Side-chain replacements in a nanobody against LolB

The surface that this nanobody covered was made of several strands, their nearby loops and a short stretch of helix. It belonged to the outer-membrane lipoprotein LolB of Francisella tularensis subsp. holarctica. All structures and binding outcomes described here came from computed models of the complex and their evaluation, and none was measured.

Target sequence: CATTQTNVTAITTKTVFNQETTYHNLLKLKKWQANGFIGIIYDNQAESANYTYLQDGDNFSIKLYGPLGIGSIEIKGDTNSVSLANSKGQKLTAKDAKTLMLEQLGWYVPVEGLKYWIKAIAIPNIRQTSELNTNNLLSKLSQNGWSISYSNYQLVDSKYPLPTKIRMSRDNLTLKIVIKSWQI

Starting nanobody: QVQLQESGGGLVQPGGSLRLSCAASGRTGSVNAMGWFRQAPGKGREFVASIRRVRGTTDYTDSVKGRFTISRDNAKNTMYLQMNNLKPEDTATYYCARRFFGIFLDDEDEYQHWGQGTQVTVSS

Here is the predicted structure of the unmutated complex.
């Protein structure tokens, strides 16, 4: 039997990526899943969770869950609406994702920007500033009031240089995202 | 791996007050909310009050609004329920509970860890 595995390799200090090619390749990546751990810090109060984040075109699903997979919620949406669902499938739906999350969770995830920022690219055609590391990959990005830092890149499927650690902040909210695996 | 221990229950006359405490010990981890539920003899367990960890948002069942106040002391890993103007219908076993994540603060199915309960009896 053949076993198929995700190809993840280290990026050496000698490798220098072309920015335009990297941006183009990552922008075209419309269907993917990221899995890992997120820390949420809001007004010096902290939570953490395991997560599974699926994106398929404009549709997304972020599942957050505790140890051993218990106590889950799912944040799900598209261009028109967002919903929050518990593990029994009971849900609330709204057009304003931030307000829904703040009211129901006490914090929020910037879902509109995150589908770009988790791949370490900026939202197209929106003002931004950035810094690059020695491999010519984003180390910092500022966009839409968010300050974002990236580290510990790996090469996924021999094509996608993707970070494994992201720190994002705006106002009194900090998100610390660890990506343990991708399915592309 | 987390233990919840309620205290502060007892016998009180109508109009009296009690303060319940819920101390958490062991590996407490990250939780989204804590709450109080109660069960009177012959009835199902019902929601009383809850408080989120982040931002401290509270919710109360209608029958206790204005009389009960939930609060927490994060440094002590302790949640409190101040119960004033107690009525005979408040007689119940009171349970504290914690959840990792959830949406509906009043839904007992969202809570994963429960204390053993403390009895509150309100009688003349």
């Amino acid at each position: 039997c053949a076993t198929t595995q995700t190809n993840v390799t280290a990026i050496t200090t000698k490798t220098v990526f072309n920015q335009e090619t990297t941006y183009h390749n990552l922008l075209k990546l419309k269907k993917w899943q990221a899995n890992g751990f997120i820390g949420i810090i809001y007004d010096n109060q902290a939570e953490s969770a395991n997560y599974t984040y699926l994106q398929d075109g404009d549709n997304f699903s972020i599942k957050l869950y505790g140890p051993l997979g218990i106590g889950s919620i799912e944040i799900k949406g598209d261009t028109n609406s967002v919903s929050l669902a518990n593990s029994k499938g009971q849900k609330l739906t709204a057009k304003d994702a931030k307000t829904l999350m703040l009211e129901q969770l006490g914090w929020y995830v910037p879902v509109e920007g995150l589908k770009y920022w988790i791949k370490a690219i900026a939202i197209p055609n929106i003002r931004q500033t950035s810094e690059l590391n020695t491999n010519n990959l984003l180390s910092k990005l500022s966009q839409n009031g968010w300050s974002i830092s990236y580290s510990n890149y790996q090469l996924v499927d021999s094509k996608y240089p993707l970070p494994t650690k992201i720190r994002m902040s705006r106002d009194n909210l900090t998100l610390k995202i660890v990506i343990k695996s991708w399915q592309i | 791996q987390v233990q919840l221990q309620e205290s502060g229950g007892g016998l009180v006359q109508p109009g009296g007050s009690l303060r319940l405490s819920c101390a958490a010990s062991g590996r407490t981890g990250s939780v989204n909310a804590m709450g109080w539920f109660r069960q009177a003899p012959g009835k199902g367990r019902e929601f009383v009050a809850s408080i989120r960890r982040v931002r401290g948002t509270t919710d109360y069942t209608d029958s206790v609004k204005g009389r009960f106040t939930i609060s927490r002391d994060n440094a002590k890993n302790t949640m409190y329920l101040q119960m004033n103007n107690l009525k005979p219908e408040d007689t119940a076993t009171y349970y504290c509970a914690r959840r990792f994540f959830g949406i509906f603060l009043d839904d007992e199915d969202e809570y994963q860890h429960w204390g053993q309960g403390t009895q509150v009896t309100v009688s003349s």

At the start, CDR1 and CDR2 lay along the target's strands between Y42 and S48, with CDR2 also reaching Q104 to W107. CDR3 covered a largely nonpolar area around the target's I70 and I73 and continued across L84 to L92. Each mutant was made from, and compared with, the best design so far, called the parent.

The first mutant combined V54T in CDR2 with F104L in CDR3 and was predicted to bind worse. The valine had rested against the target's Y42, E47, G106 and W107, and the phenylalanine against Q90 and L92. The mutant could not be placed reliably, so its contacts were unknown. Threonine adds polarity and leucine removes a ring, but their effects could not be separated here. Neither was kept.

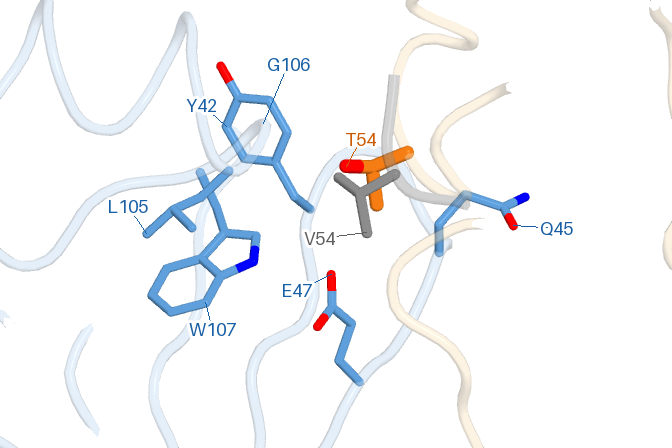
V54T is laid onto the parent's pose near target Y42, E47, G106 and W107, with the old side chain gray, the new one orange and target residues blue. In every panel, a dashed line is a polar contact in that particular model; the text follows the consensus of the predictions, so the two can differ.

With F104L alone, predicted affinity also fell. Again no trustworthy binding position emerged to show whether leucine could reach the target's Q90 and L92. This replacement was therefore harmful without V54T, whose own effect remained unknown. The parent stayed the same.

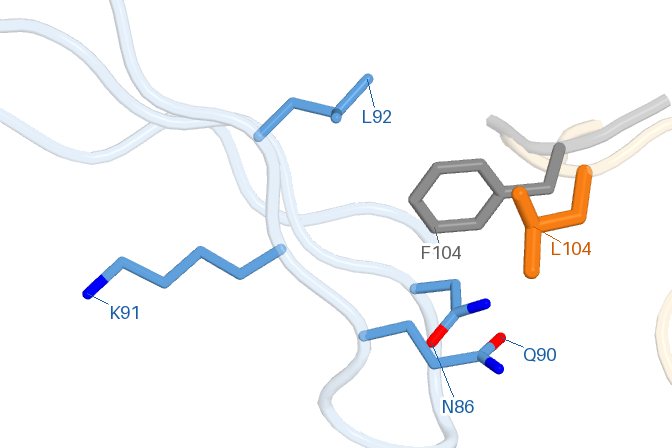
F104L is shown beside target N86, Q90, K91 and L92.

Computed binding went up with I103L in CDR3. Both side chains lay on the target's L84, A85 and N86, but leucine reached I73 and K91 where isoleucine had met L92 and Q104. Elsewhere, the binder's N32 gained a hydrogen bond to the backbone of target L105. Since the two residues are the same size, the different branch point probably let the loop settle differently. This mutant became the parent.

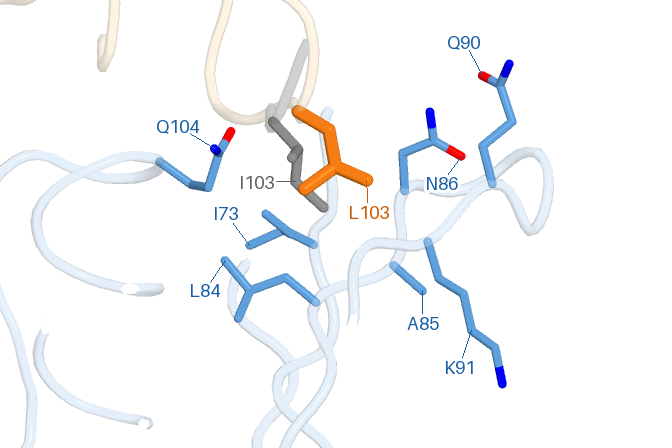
I103L is shown among target I73, L84, A85, N86 and K91.

The CDR1 replacement N32V lowered predicted affinity and was dropped. Asparagine had hydrogen-bonded to the target's E47 and the backbone of L105, whereas valine only grazed E47. The backbone hydrogen bond between binder F101 and target G71 disappeared too. Valine's side chain cannot form hydrogen bonds, which likely made it a poor match for these polar partners.

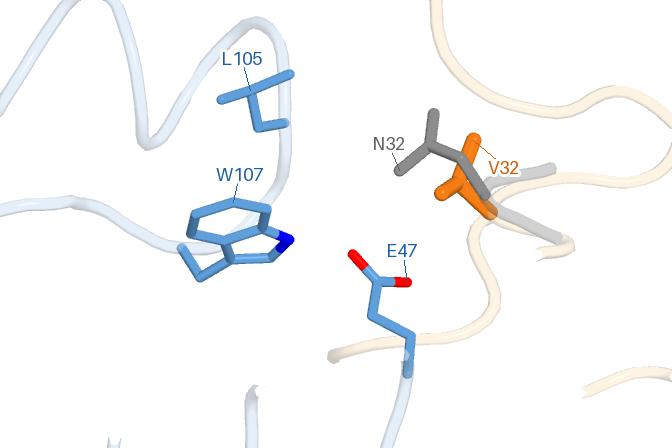
N32V appears with target E47, L105 and W107.

Q112N, at the end of CDR3, was predicted to bind worse and was also set aside. Glutamine had leaned on the target's I70, and the mutant gave no dependable model of the complex. Asparagine carries the same amide on a chain one carbon shorter, so reach may have mattered.

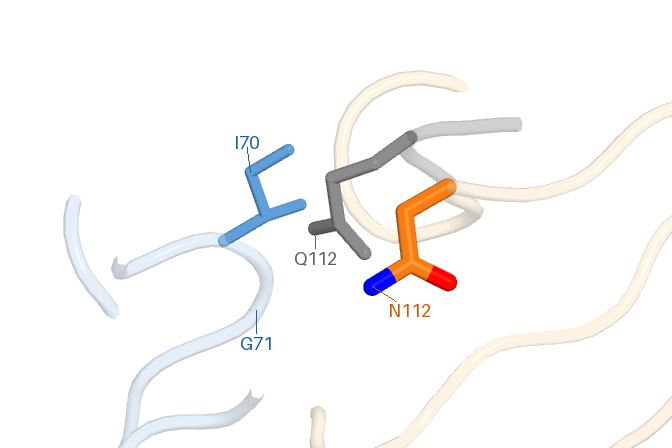
Q112N is drawn next to target I70 and G71.

When R99H was introduced in CDR3, computed binding went down. Arginine had only brushed the target's Q104, and histidine made no consistent contact. Farther away, binder R53 lost its hydrogen bond to the backbone of target A46, while binder F104 gained packing. The direct contacts did not explain the result, and arginine was retained.

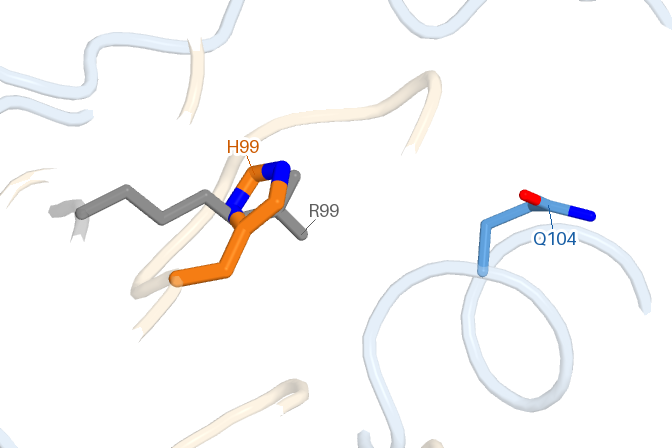
R99H is shown with target Q104.

Predicted affinity fell with the neighbouring replacement, F100L. The phenylalanine had covered the target's loop residues G66, P67, I70 and G71, and with leucine the nanobody's placement became uncertain. Glycine and proline offer a surface on which a flat ring can lie, and a smaller, branched side chain may have covered it less well. The parent kept F100.

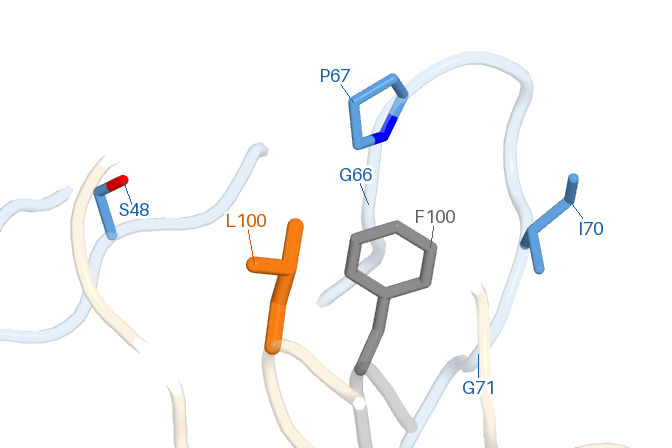
F100L is seen against target G66, P67, I70 and G71.

The CDR3 mutant F104R left computed binding about where it was. Arginine gave up the ring's contacts with the target's Q90 and L92 and found no lasting partner, although binder L103 now touched Q90 and binder F101 reached target W107. The ring thus seemed dispensable in this parent. The contacts did not reveal why arginine was tolerated when leucine had not been. The replacement was not carried forward.

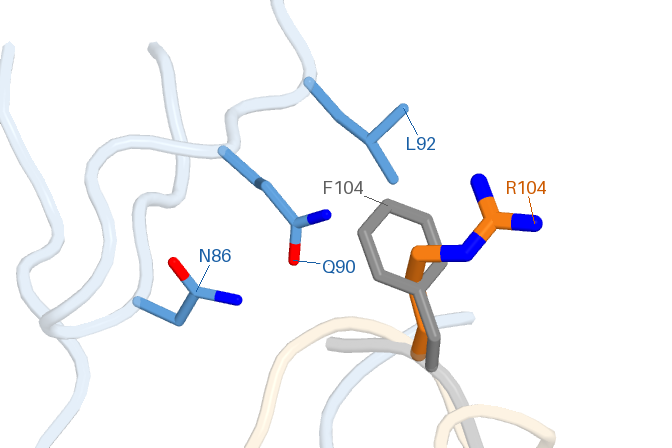
F104R is pictured near target N86, Q90 and L92.

With T57R in CDR2, predicted affinity rose. Threonine had made no regular contact, while the longer arginine just reached E103 and Q104 on the target's helix. Hydrogen bonds also shifted: binder S30 gained one to target S48, and target Q45 exchanged binder N74 for the backbone of R55. A positive charge near the acidic E103 may have helped, though the direct contact was light. This mutant became the parent.

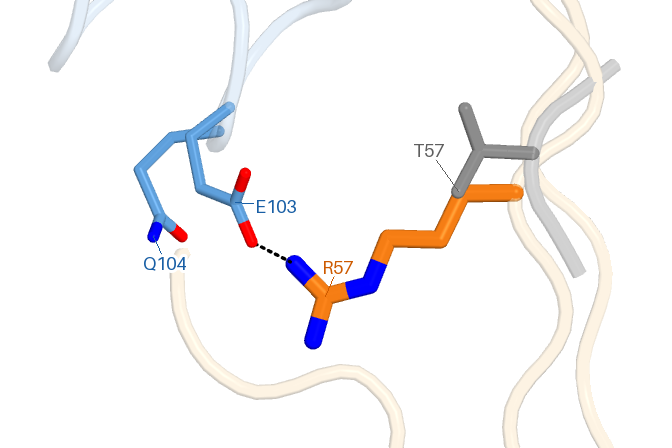
T57R is shown alongside target E103 and Q104.

V54I, also in CDR2, was predicted to bind better. In the parent, valine touched the target's Y42, E47 and W107. Isoleucine held on to these and added I40, Q45, A46 and G106. Its extra carbon probably filled spare room beside the target's aromatic rings. Binder S30 and R53 lost hydrogen bonds, while N32 gained one to target E47. The replacement was carried forward.

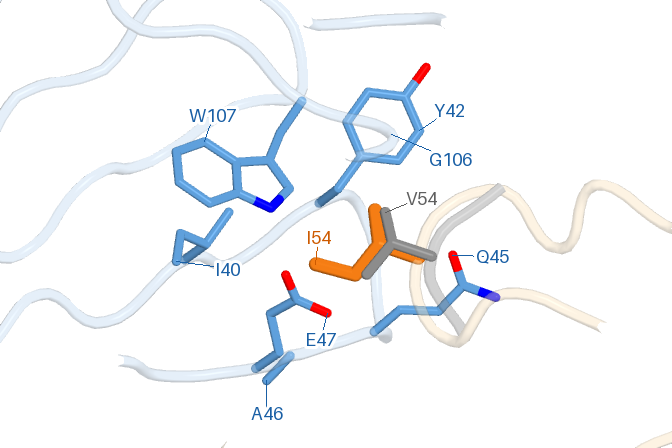
V54I is drawn among target I40, Y42, Q45, A46, E47, G106 and W107.

The next mutant paired F101M with L103I in CDR3, and computed binding went up. Phenylalanine had contacted the target's A49, L64, I73 and L105, with a backbone hydrogen bond to G71. Methionine lay against I73 and W107 instead. The restored isoleucine kept target L84, A85 and N86 but let go of I73 and K91, and binder R55 gained a hydrogen bond to the backbone of target L102. Flexible methionine may have suited this nonpolar area, but neither replacement was tested alone in this parent, so the gain belonged to the pair. Both were kept.

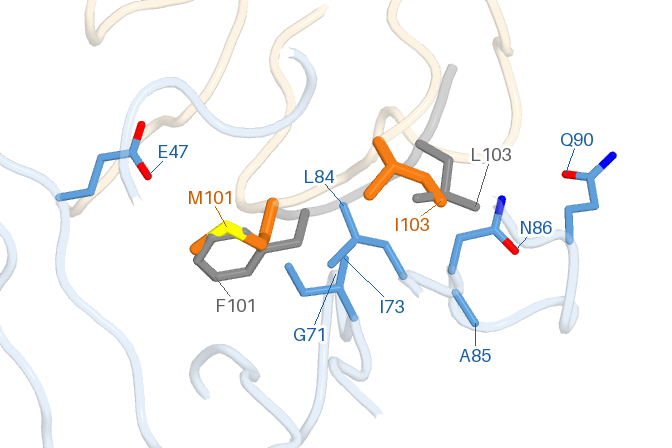
F101M and L103I appear with target G71, I73, L84, A85 and N86.

Combining R55T in CDR2 with D107H in CDR3 made predicted affinity fall sharply. Threonine still met the target's Y42 and G106 but lacked arginine's hydrogen bond to the L102 backbone. Aspartate had formed a salt bridge with target K88, whereas histidine merely skimmed Q90. Losing either polar link could have been costly, and their shares were unknown. The parent was retained.

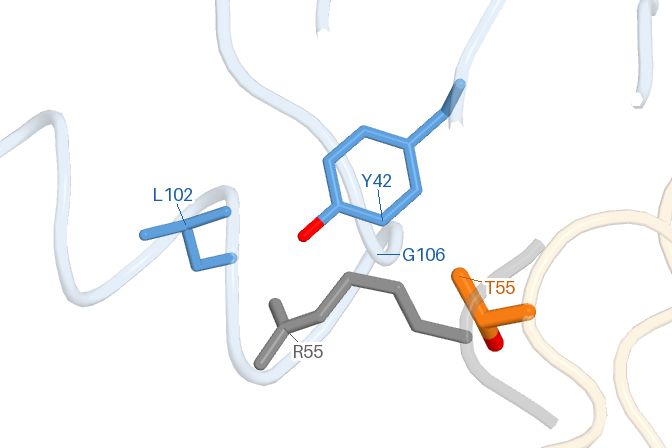
R55T is shown near target Y42, L102 and G106.

A mutant carrying S30D in CDR1 and F104Y in CDR3 was predicted to bind far worse. Serine had hydrogen-bonded to the backbone of target S48. Aspartate also bonded to S48, but it pressed against E47, bringing negative charges together. Tyrosine kept the contact with target Q90 and lost L92. Charge repulsion, a poorly accommodated hydroxyl or both might have been responsible, and neither replacement was adopted.

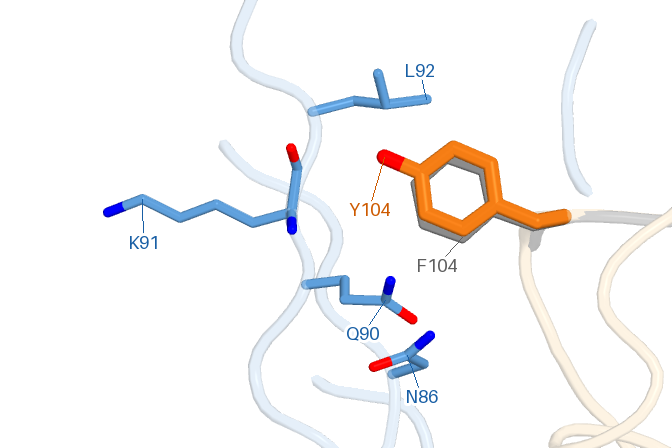
F104Y is displayed with target N86, Q90, K91 and L92.

Computed binding went down steeply with N32R in CDR1. Asparagine had touched and hydrogen-bonded to the target's E47. Arginine formed a salt bridge there and bonded to the backbone of Q104 and L105, which looked attractive locally. However, binder I54, R55 and M101 lost their respective contacts with target A46, L102 and W107. The bulky side chain may have won its own interactions by displacing its neighbours, and asparagine stayed.

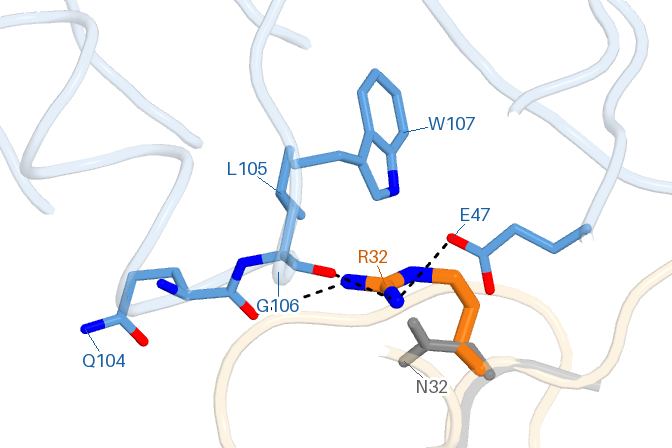
N32R is seen among target E47, Q104, L105 and W107.

I103G in CDR3 brought a large fall in predicted affinity and was discarded. Isoleucine had sat on the target's L84, A85 and N86, while glycine made only glancing contact with I73, L84 and Q104. Binder R55 also lost its hold on target L102 and G106. Removing the side chain probably left the strand uncovered and loosened the loop.

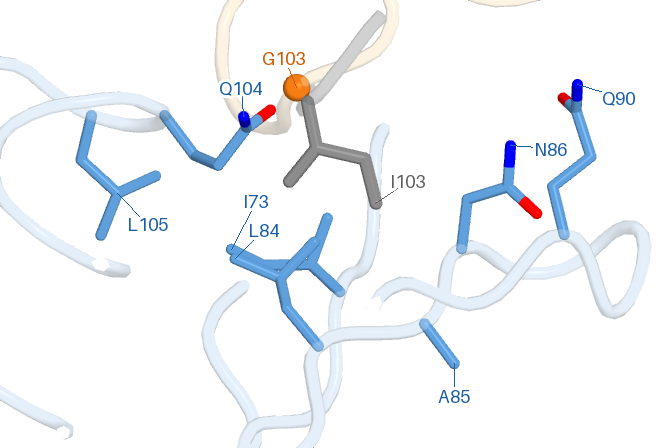
I103G is shown with target I73, L84, A85, N86 and Q104.

The best design overall was the parent produced by F101M and L103I. Because position 103 had returned to isoleucine, it differed from the start only by V54I, T57R and F101M. It was predicted to bind far better than the starting nanobody, and its interface was modelled with confidence.

Final nanobody: QVQLQESGGGLVQPGGSLRLSCAASGRTGSVNAMGWFRQAPGKGREFVASIRRIRGRTDYTDSVKGRFTISRDNAKNTMYLQMNNLKPEDTATYYCARRFMGIFLDDEDEYQHWGQGTQVTVSS

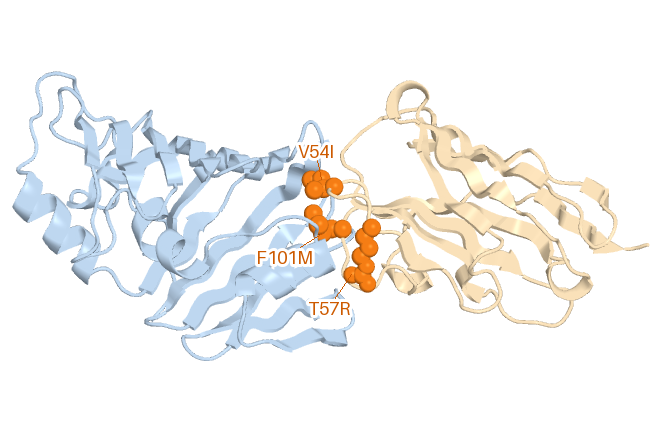
The whole final complex is shown with the target pale blue, the binder pale orange and the side chains that differ from the start as orange spheres.

Against this surface of LolB, the predictions favored well-fitted nonpolar side chains at the centre of the interface. These were isoleucine at binder position 54 beside target Y42 and W107, an aromatic ring at 100 near target Y65 and G66, and a branched aliphatic residue at 103 over target L84 to N86. Leucine did better at 103 alongside F101, while isoleucine paired with M101 did best.

Around that centre, they favored a small hydrogen-bonding residue at binder position 32 facing target E47, arginine at 57 near target E103, and retaining the binder's R99 and Q112. Keeping R55 for the target's backbone and D107 for its K88 was also favored, though these were only changed together. Position 104 accepted arginine without benefit. The changes to avoid were valine or arginine at 32, leucine at 100 or 104, glycine at 103, and S30D combined with F104Y. In these models, a residue's new contacts were no guarantee of improvement, and had to be weighed against what its neighbours lost.